# Side-chain swaps in a minibinder designed against tRNA-specific adenosine deaminase

The target was a tRNA-specific adenosine deaminase from Enterobacterales, an enzyme that converts adenosine to inosine in tRNA. The site comprised one face of a helix near its N terminus, together with neighboring strand and loop residues.

Target sequence: MKDDEYWMRFAIFNAKKAHKKNEIPIGAILIKDNIIIGQGWNQTIKKNDPTAHAEILTLQKASKKLNNYRLLHTTLYVTLEPCIMCVGAILHSRISKLIYGAHNKQINATKILLYPKLNHHIKVFSGVLEKDCSDLLKNFFQDRRKK

Starting minibinder, 73 residues: RNFHFDGVSDGETAQILRNIRQFVYDLMAVADDEEEDDELADAFREFYGGNYGPDNLDVAIDAFRDALREARQ

Folding the sequences together gives this model.
Amino acid sequence: MKDDEYWMRFAIFNAKKAHKKNEIPIGAILIKDNIIIGQGWNQTIKKNDPTAHAEILTLQKASKKLNNYRLLHTTLYVTLEPCIMCVGAILHSRISKLIYGAHNKQINATKILLYPKLNHHIKVFSGVLEKDCSDLLKNFFQDRRKK
Amino acid sequence: RNFHFDGVSDGETAQILRNIRQFVYDLMAVADDEEEDDELADAFREFYGGNYGPDNLDVAIDAFRDALREARQ
């Protein structure tokens, strides 16, 4: 059975790729009909691009695959609660569901998706493999502190 | 290919092999040319390592590697 933990582990696989490449270990996948139609990991350093977040790259790949920027009936899995930039992109993509692992303790940007005047409602769930997702970040920043 | 799991019925074995093939399909959607087979096998262990005793895990990994080879052809 392919539950939310099953899919989040693929986002974690992508986050570990980011770690190996000395990027902040954040990964994401987009699911439609039990098929991965987009995936990505943080590449801001490699691409010299402050917008090259896991979520943005995932949405871009999915949009190319579907030939449509409106990604209806999809679920985005991401290892860390999206920032305000990515929340904006997520809203424009018209995905149905956002599922994230670790909370962003500095900014609760996903609160924006609950704003009642929006013309599109995205269901938001958190805490899927939360410890695994937060450990990725803790381990990455602990390693840099020791250097 | 014939894979034998200790203490597992023929029907359960068929389901395990279907699940392994489905996992390979999903894994290939995120894997790229840079990942080695051993790295992909490590991912399988992270997903499923707790589902088997040690002998059956070895059989499952063999089945995974076989499915991975087929998917890459």
């Amino acid at each position: 059975m392919k539950d939310d933990e099953y899919w989040m582990r693929f986002a974690i696989f992508n986050a570990k790729k980011a770690h190996k490449k000395n990027e902040i270990p954040i990964g994401a996948i987009l699911i439609k009909d039990n098929i991965i139609i987009g995936q990505g990991w943080n590449q801001t350093i490699k691409k010299n691009d402050p917008t090259a977040h896991a979520e943005i790259l995932t949405l871009q790949k999915a949009s190319k695959k579907l030939n449509n920027y409106r990604l209806l009936h999809t679920t985005l899995y991401v290892t860390l609660e999206p920032c305000i930039m990515c929340v904006g992109a997520i809203l424009h993509s018209r995905i149905s569901k956002l599922i994230y692992g670790a909370h962003n303790k500095q900014i609760n940007a996903t609160k924006i998706l609950l704003y009642p005047k929006l013309n599109h409602h995205i269901k938001v769930f958190s805490g899927v493999l939360e410890k695994d997702c937060s450990d990725l970040l803790k381990n990455f920043f602990q390693d840099r502190r020791k250097k | 290919r014939n894979f034998h799991f200790d203490g597992v019925s023929d029907g359960e074995t068929a389901q395990i092999l279907r699940n392994i093939r489905q996992f390979v399909y999903d894994l290939m959607a995120v894997a790229d040319d840079e990942e080695e087979d051993d790295e992909l096998a490590d991912a399988f262990r992270e997903f499923y390592g707790g589902n088997y005793g040690p002998d059956n895990l070895d059989v499952a990994i063999d089945a995974f590697r076989d499915a991975l080879r087929e998917a890459r052809q």

The target helix presented an aromatic patch of Tyr6, Trp7, Phe10 and Phe13, with Ile36 and Gln39 alongside. Positive charges bordered the patch: Lys2 and Arg9 toward one end, and Lys16, Lys17, Lys20 and Lys21 toward the other.

The starting binder covered this surface with Phe23, Asp26, Leu27, Ala29 and Val30 from helix 1, and Leu40, Ala43 and Phe47 from helix 2. Its Gln22 and Asp26 engaged target Lys2, while glutamates in the connecting loop and helix 2 paired with the lysine cluster. All structures and binding effects described here are computed predictions, presumably reasonable but never measured. Each mutant was built on and compared with the current lead, initially the starting design.

## The loop and the aromatic patch

The double swap Glu34Asp and Glu35Thr, in the binder loop, left predicted binding about the same. The shorter Asp34 preserved the salt bridge to target Lys21. Thr35 gave up the salt bridge to target Lys17 and only grazed Phe13, against which the glutamate had rested. In helix 1, Val30 gained target Phe10 but lost Ile36, and Leu27 lost target Phe13. An acid at position 35 thus appeared dispensable in this setting. Neither swap was kept.

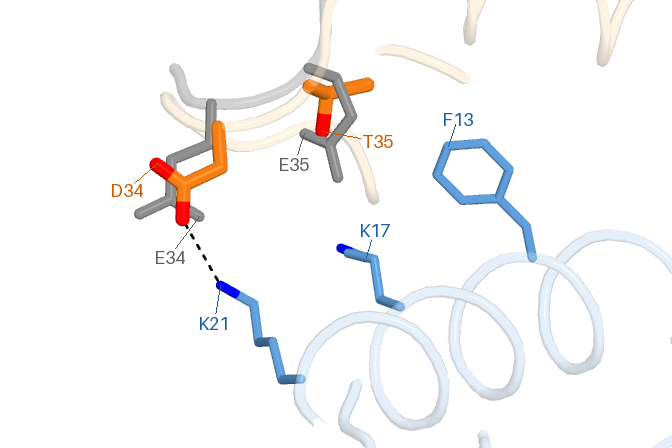
Binder swaps Glu34Asp and Glu35Thr are shown with old side chains in gray, new ones in orange, and target Phe13, Lys17 and Lys21 in blue. Throughout, dashed lines are the polar contacts of just the one model drawn; the text counts only contacts that most of the models share.

The helix 1 mutant carrying Phe23Leu and Asp26Gly underperformed severely in silico. In the current lead, Phe23 lay against target Tyr6 and Phe10. Asp26 formed a salt bridge with target Lys2, hydrogen-bonded to Tyr6, and nestled among Tyr6, Trp7 and Phe10. The mutant could not be placed reliably on the target. Loss of the ring, loss of the carboxylate and the flexibility of glycine within a helix may all have contributed.

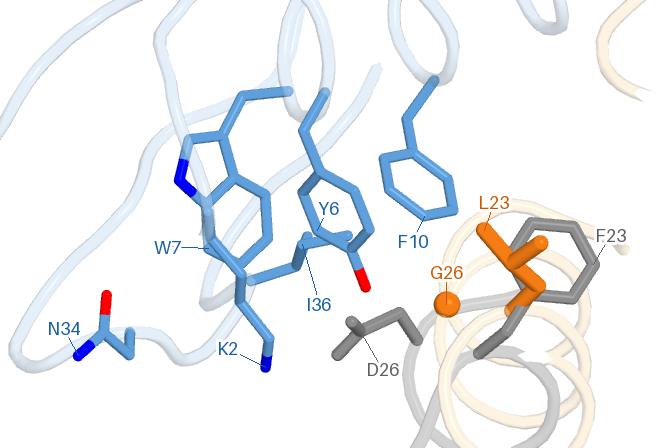
Binder swaps Phe23Leu and Asp26Gly are shown with target Lys2, Tyr6, Trp7, Phe10, Asn34 and Ile36.

For Leu40Gln, in helix 2, the predicted effect was strongly negative. Leucine had packed against target Phe13, whereas glutamine found no stable partner on the target. A new contact between binder Glu35 and target Lys17 did not compensate. Because this swap was made alone, it suggested that position 40 needed a nonpolar side chain, an amide being costly to remove from water and bury beside a phenyl ring.

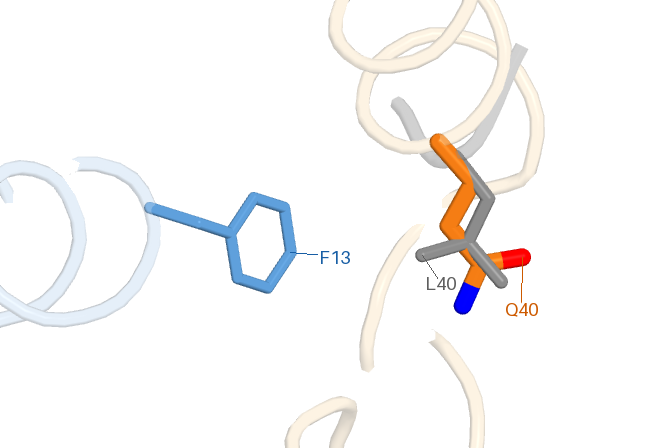
Binder swap Leu40Gln is shown with target Phe13.

Phe47Leu, farther along helix 2, was expected to reduce affinity. The phenylalanine had spanned target Tyr6, Arg9 and Phe10, but leucine reached only Arg9. The salt bridge from binder Glu39 to target Lys20 also disappeared. A smaller, branched side chain probably covered this end of the aromatic patch less well than a flat ring.

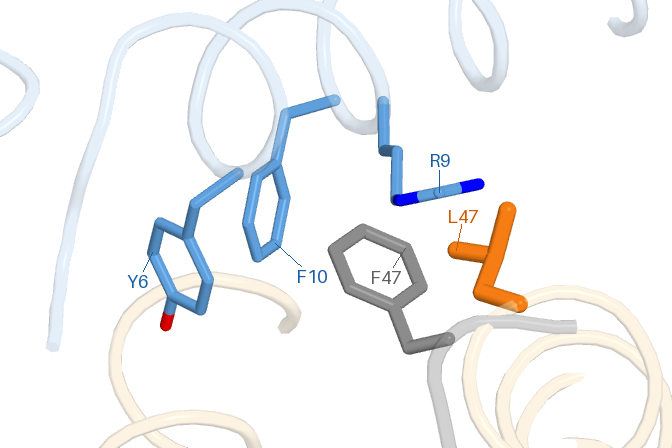
Binder swap Phe47Leu is shown with target Tyr6, Arg9 and Phe10.

## The lysines bordering the patch

Predicted binding was reduced when Ala29Val in helix 1 was combined with Glu35Arg in the loop. Valine touched target Ile36, as alanine had. Arg35 lay along target Phe13 and Lys17, but put a positive charge beside the lysine that glutamate had paired with, and binder Glu34 lost its salt bridge to target Lys21. Repulsion was a plausible cause, although a cost from the valine could not be excluded.

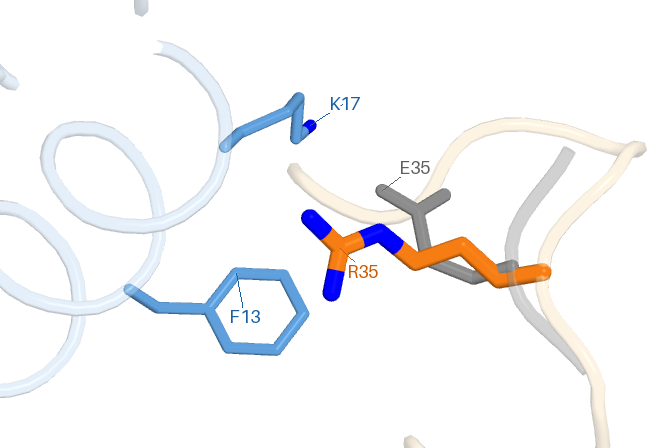
Binder swap Glu35Arg is shown with target Phe13 and Lys17.

Together, Asp26Asn and Glu39Lys were expected to reduce affinity sharply. Asn26 retained the hydrogen bond to target Tyr6 and contact with Trp7 and Phe10, but the neutral amide could not form the salt bridge to Lys2. In helix 2, Lys39 faced target Lys20 with a like charge where there had been an ion pair. The loop's salt bridges to target Lys17 and Lys21 were also lost, and binder Phe23 left target Tyr6, although binder Ala31 reached target Phe13. The pattern suggested a broad loss of charge complementarity that could not be assigned to either swap alone.

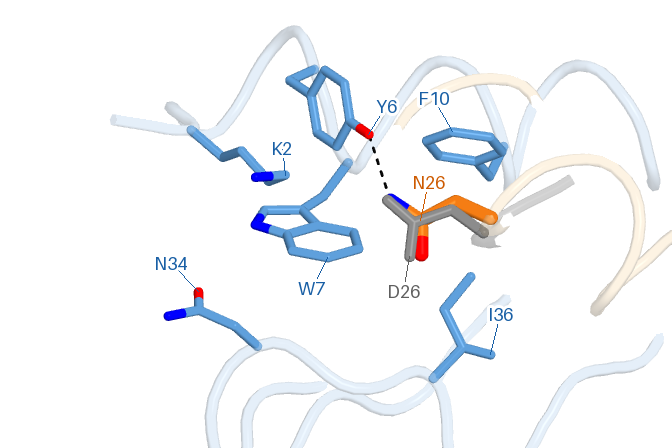
Binder swap Asp26Asn is shown with target Lys2, Tyr6, Trp7, Phe10, Asn34 and Ile36.

## Helix 2 and the contact face of helix 1

The Gly49Ala mutant outperformed the starting design in silico and became the current lead. Neither residue at this helix 2 position made a lasting contact with the target. Binder Glu39 gained packing against target Lys20, while binder Phe47 lost target Arg9 and Phe10 and kept Tyr6. These changes did not readily explain the gain. Alanine favors helices more than glycine does, so it may have steadied the binder's own fold.

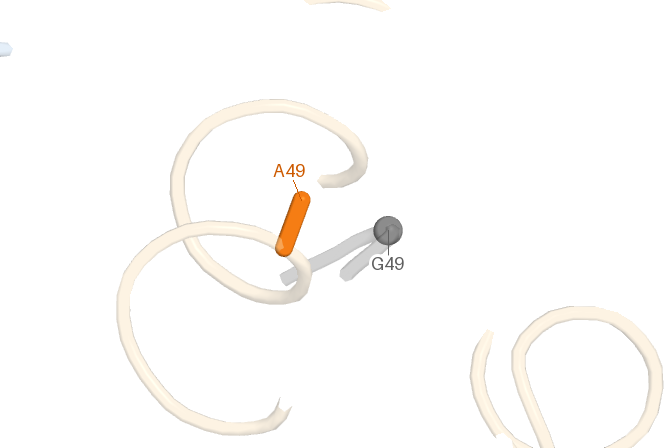
Binder swap Gly49Ala is shown, with no target residue near enough to be drawn.

Pairing Asp26Met with Phe47Leu had a strongly negative predicted effect. No dependable bound arrangement emerged for this mutant. The swaps removed both the carboxylate that had engaged target Lys2 and Tyr6 and the helix 2 ring that had leaned on Tyr6. Phe47Leu had already been unfavorable on the starting design, so the methionine's share of the loss was uncertain.

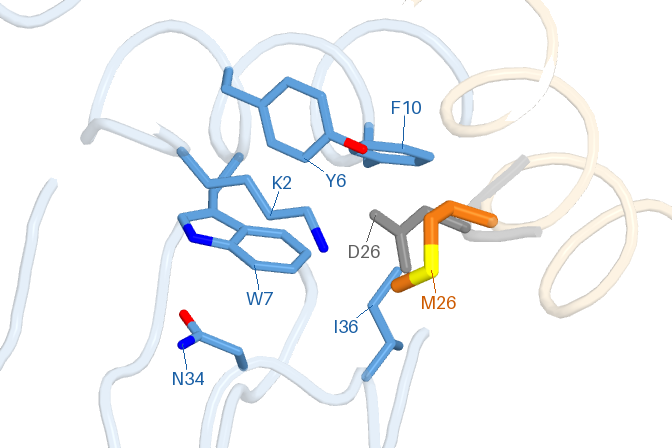
Binder swap Asp26Met is shown with target Lys2, Tyr6, Trp7, Phe10, Asn34 and Ile36.

With Phe23Glu and Val30Ser, both in helix 1, predicted binding was greatly reduced. Phe23 had covered target Tyr6 and Phe10, and Val30 had fitted among target Phe13, Ile36 and Gln39. The mutant's position was too uncertain for new contacts to be assigned. Introducing a charge and a hydroxyl presumably made this face too polar for the surface opposite.

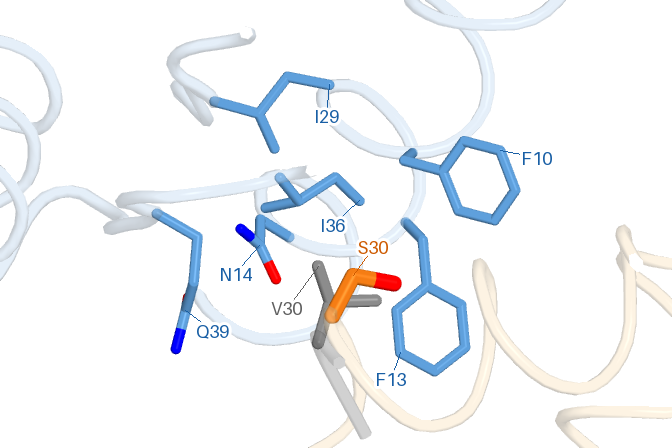
Binder swap Val30Ser is shown with target Phe10, Phe13, Asn14, Ile29, Ile36 and Gln39, with the mutant superimposed on the earlier design's pose.

Phe47Trp left predicted binding essentially unchanged and was not carried forward. The indole preserved the contact with target Tyr6 and also reached Arg9. Taken with the leucine result, this suggested that an aromatic ring against Tyr6 mattered more at this position than contact with Arg9.

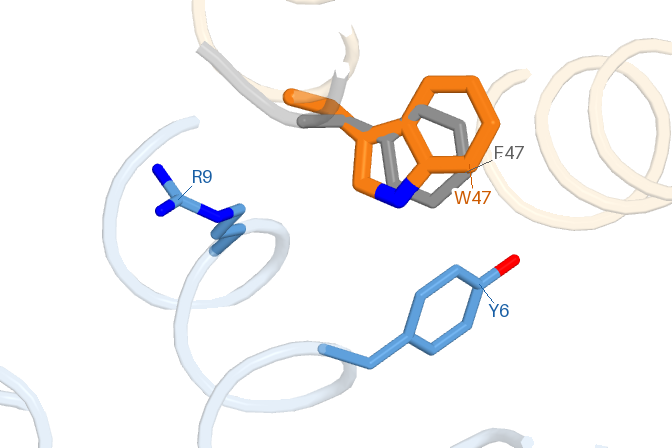
Binder swap Phe47Trp is shown with target Tyr6 and Arg9.

The mutant combining Asp26Leu and Ala29Trp underperformed the current lead by a wide margin in silico. Its binding mode could not be modelled with confidence. Leucine resembles aspartate in shape but could not supply its polar bonds to target Lys2 and Tyr6, and tryptophan may have been too bulky where alanine had met target Ile36. The two effects could not be separated.

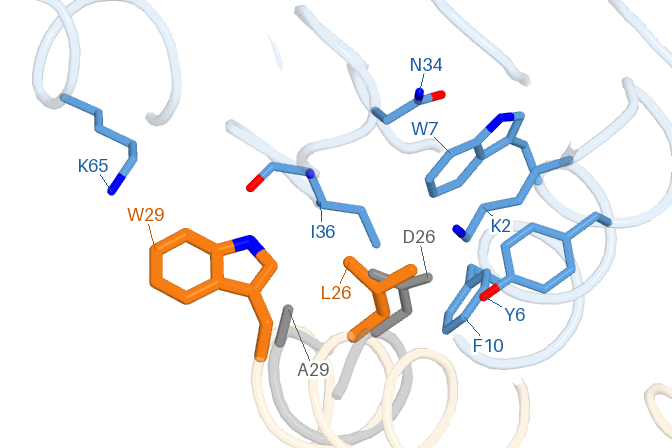
Binder swaps Asp26Leu and Ala29Trp are shown with target Lys2, Tyr6, Trp7, Phe10, Asn34, Ile36 and Lys65.

The predicted effect of Tyr52Leu, in helix 2, was negative. Neither side chain engaged the target consistently. Elsewhere, binder Phe47 regained target Arg9, and binder Glu39 lost its packing against target Lys20. The contacts offered no clear explanation, although the tyrosine may have helped to hold the binder's helices in place.

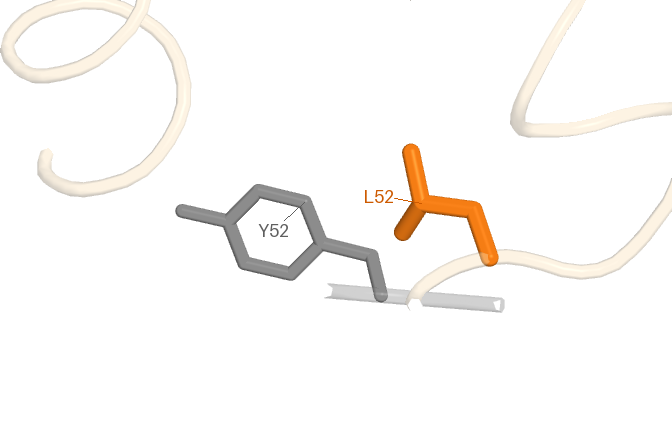
Binder swap Tyr52Leu is shown with the earlier binder superimposed on the new pose and no target residue near enough to be drawn.

## Helix 1 and the adjoining loop

Gln22Arg and Glu35Tyr were jointly expected to reduce affinity. Gln22 had rested against target Lys2, whereas arginine only brushed Tyr6 and Trp7. Binder Asp26 lost its salt bridge to that lysine, perhaps because of the new positive charge nearby. Tyr35 lay against target Phe13 and Lys17 without the former ion pair. The backbone hydrogen bond from binder Val30 to target Lys17 was lost too, as was packing between binder Glu39 and target Lys20. Either swap could have been responsible.

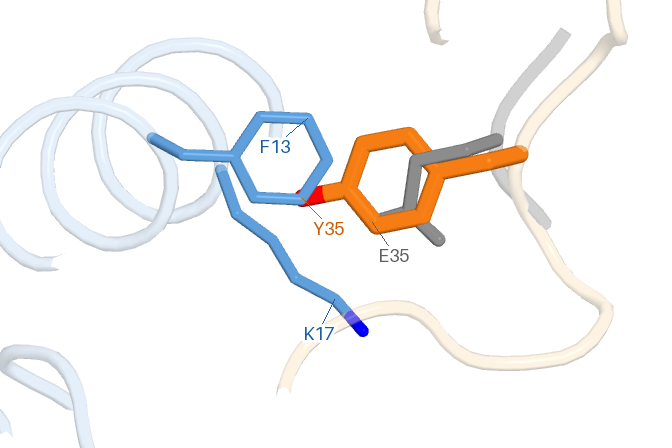
Binder swap Glu35Tyr is shown with target Phe13 and Lys17.

The single swap Asp26Phe reduced predicted binding. The ring abandoned target Lys2, Tyr6 and Trp7 and settled against Phe10, Phe13, Asn14 and Ile36 as the binder shifted. Binder Asn19 and Gln22 formed new hydrogen bonds to target Tyr6, but Gln22, Phe23 and Leu27 parted from target Lys2, Tyr6 and Phe10, respectively. The new packing apparently did not repay the loss of the aspartate's polar bonds and the original alignment.

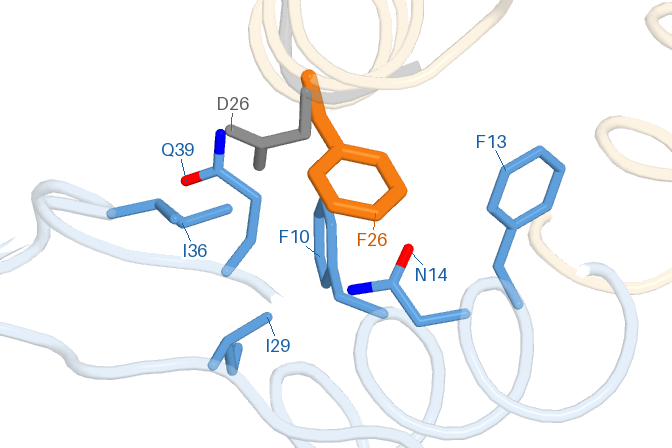
Binder swap Asp26Phe is shown with target Phe10, Phe13, Asn14, Ile29, Ile36 and Gln39, with the earlier binder superimposed on the new pose.

On its own, Val30Ser had a strongly negative predicted effect. Serine kept the backbone hydrogen bond to target Lys17 and added a hydrogen bond to Asn14, but the valine's packing against Phe13, Ile36 and Gln39 vanished. Binder Ala29 also lost target Ile36, and a salt bridge in the current lead between binder Asp32 and target Lys17 was broken. Filling this space with a nonpolar group seemed to be worth much more than the added hydrogen bond.

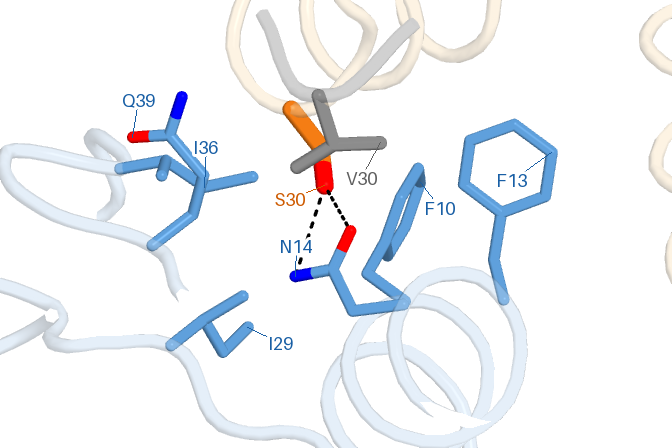
Binder swap Val30Ser is shown with target Phe10, Phe13, Asn14, Ile29, Ile36 and Gln39.

The combination of Glu35Asp and Gly50Ala was expected to enhance affinity, and this mutant became the current lead. Asp35 maintained both the contact with target Phe13 and the salt bridge to Lys17. In helix 2, Ala50 only skimmed target Arg9, as glycine had, while in helix 1 Val30 gained target Phe10. A shorter acid may have made the same ion pair with less flexibility to lose, or alanine may have stiffened the helix, but neither swap was tested alone.

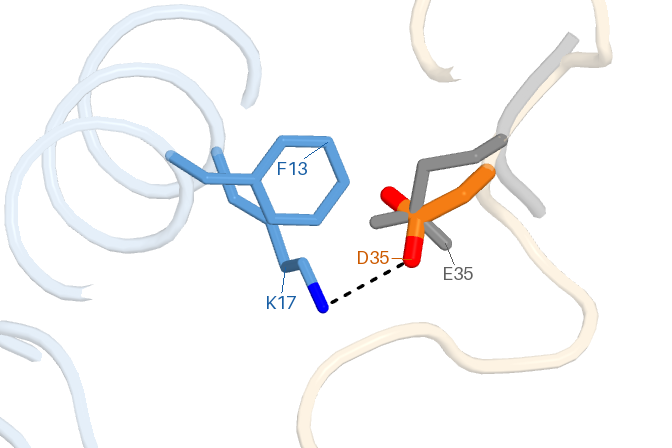
Binder swap Glu35Asp is shown with target Phe13 and Lys17.

As a single swap, Phe23Glu greatly reduced predicted binding and was not kept. Glutamate still touched target Tyr6 but no longer reached Phe10. Binder Phe47 picked up target Arg9 and Phe10, yet binder Leu27 and Asp35 both lost target Phe13, and Glu39 no longer packed against target Lys20. Although acids suited the border of the site, a carboxylate here was probably buried against aromatic rings without a charged partner.

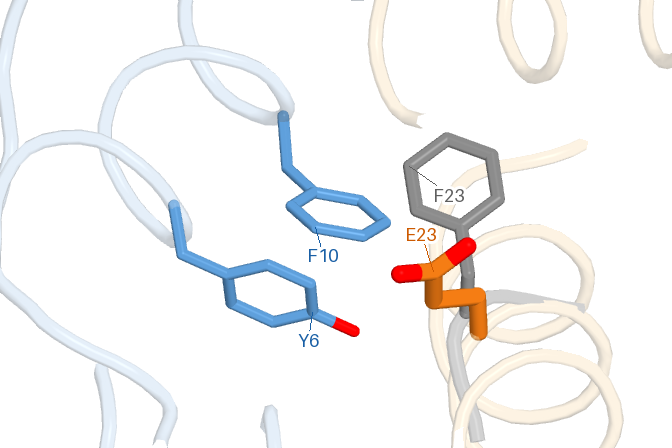
Binder swap Phe23Glu is shown with target Tyr6 and Phe10.

## The interface as a whole

The best design overall carried Glu35Asp, Gly49Ala and Gly50Ala. It outperformed the starting design in silico, and its interface was predicted with confidence.

Final sequence: RNFHFDGVSDGETAQILRNIRQFVYDLMAVADDEDEDDELADAFREFYAANYGPDNLDVAIDAFRDALREARQ

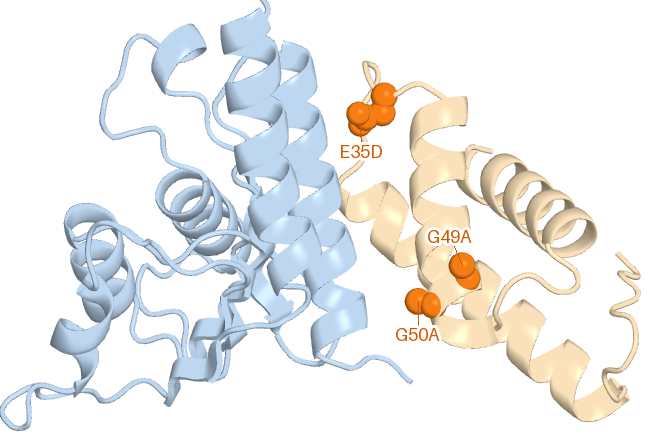
The whole final complex is shown with the target in pale blue, the binder in pale orange, and side chains that differ from the start as orange spheres.

The predictions favored a nonpolar binder face over the target's aromatic patch. Single swaps gave the strongest evidence for Phe23 against target Tyr6 and Phe10, Val30 among target Phe10, Phe13, Ile36 and Gln39, and Leu40 against target Phe13. Position 47 was best served by an aromatic ring reaching target Tyr6, either phenylalanine or tryptophan. Binder Leu27, Ala29 and Ala43 completed this face but were never varied individually.

Around it, the predictions favored acids facing the target's lysines. Every mutant lacking binder Asp26, which engaged target Lys2 and Tyr6, fared worse, although only phenylalanine was tested there alone. In the final design, binder Asp32 and Asp35 paired with target Lys17, and binder Glu34, Glu39 and Glu46 with target Lys21, Lys20 and Lys16, respectively. The loop tolerated some variation, including one mutant with threonine at position 35.

Both improvements included a glycine-to-alanine swap in helix 2, and Tyr52 was preferred over leucine, suggesting that support for the binder's fold also mattered. The predictions argued against polar side chains at positions 23, 30 and 40, against trading Asp26 for hydrophobic bulk and, on the evidence of paired swaps, against positive charges near the target's lysines.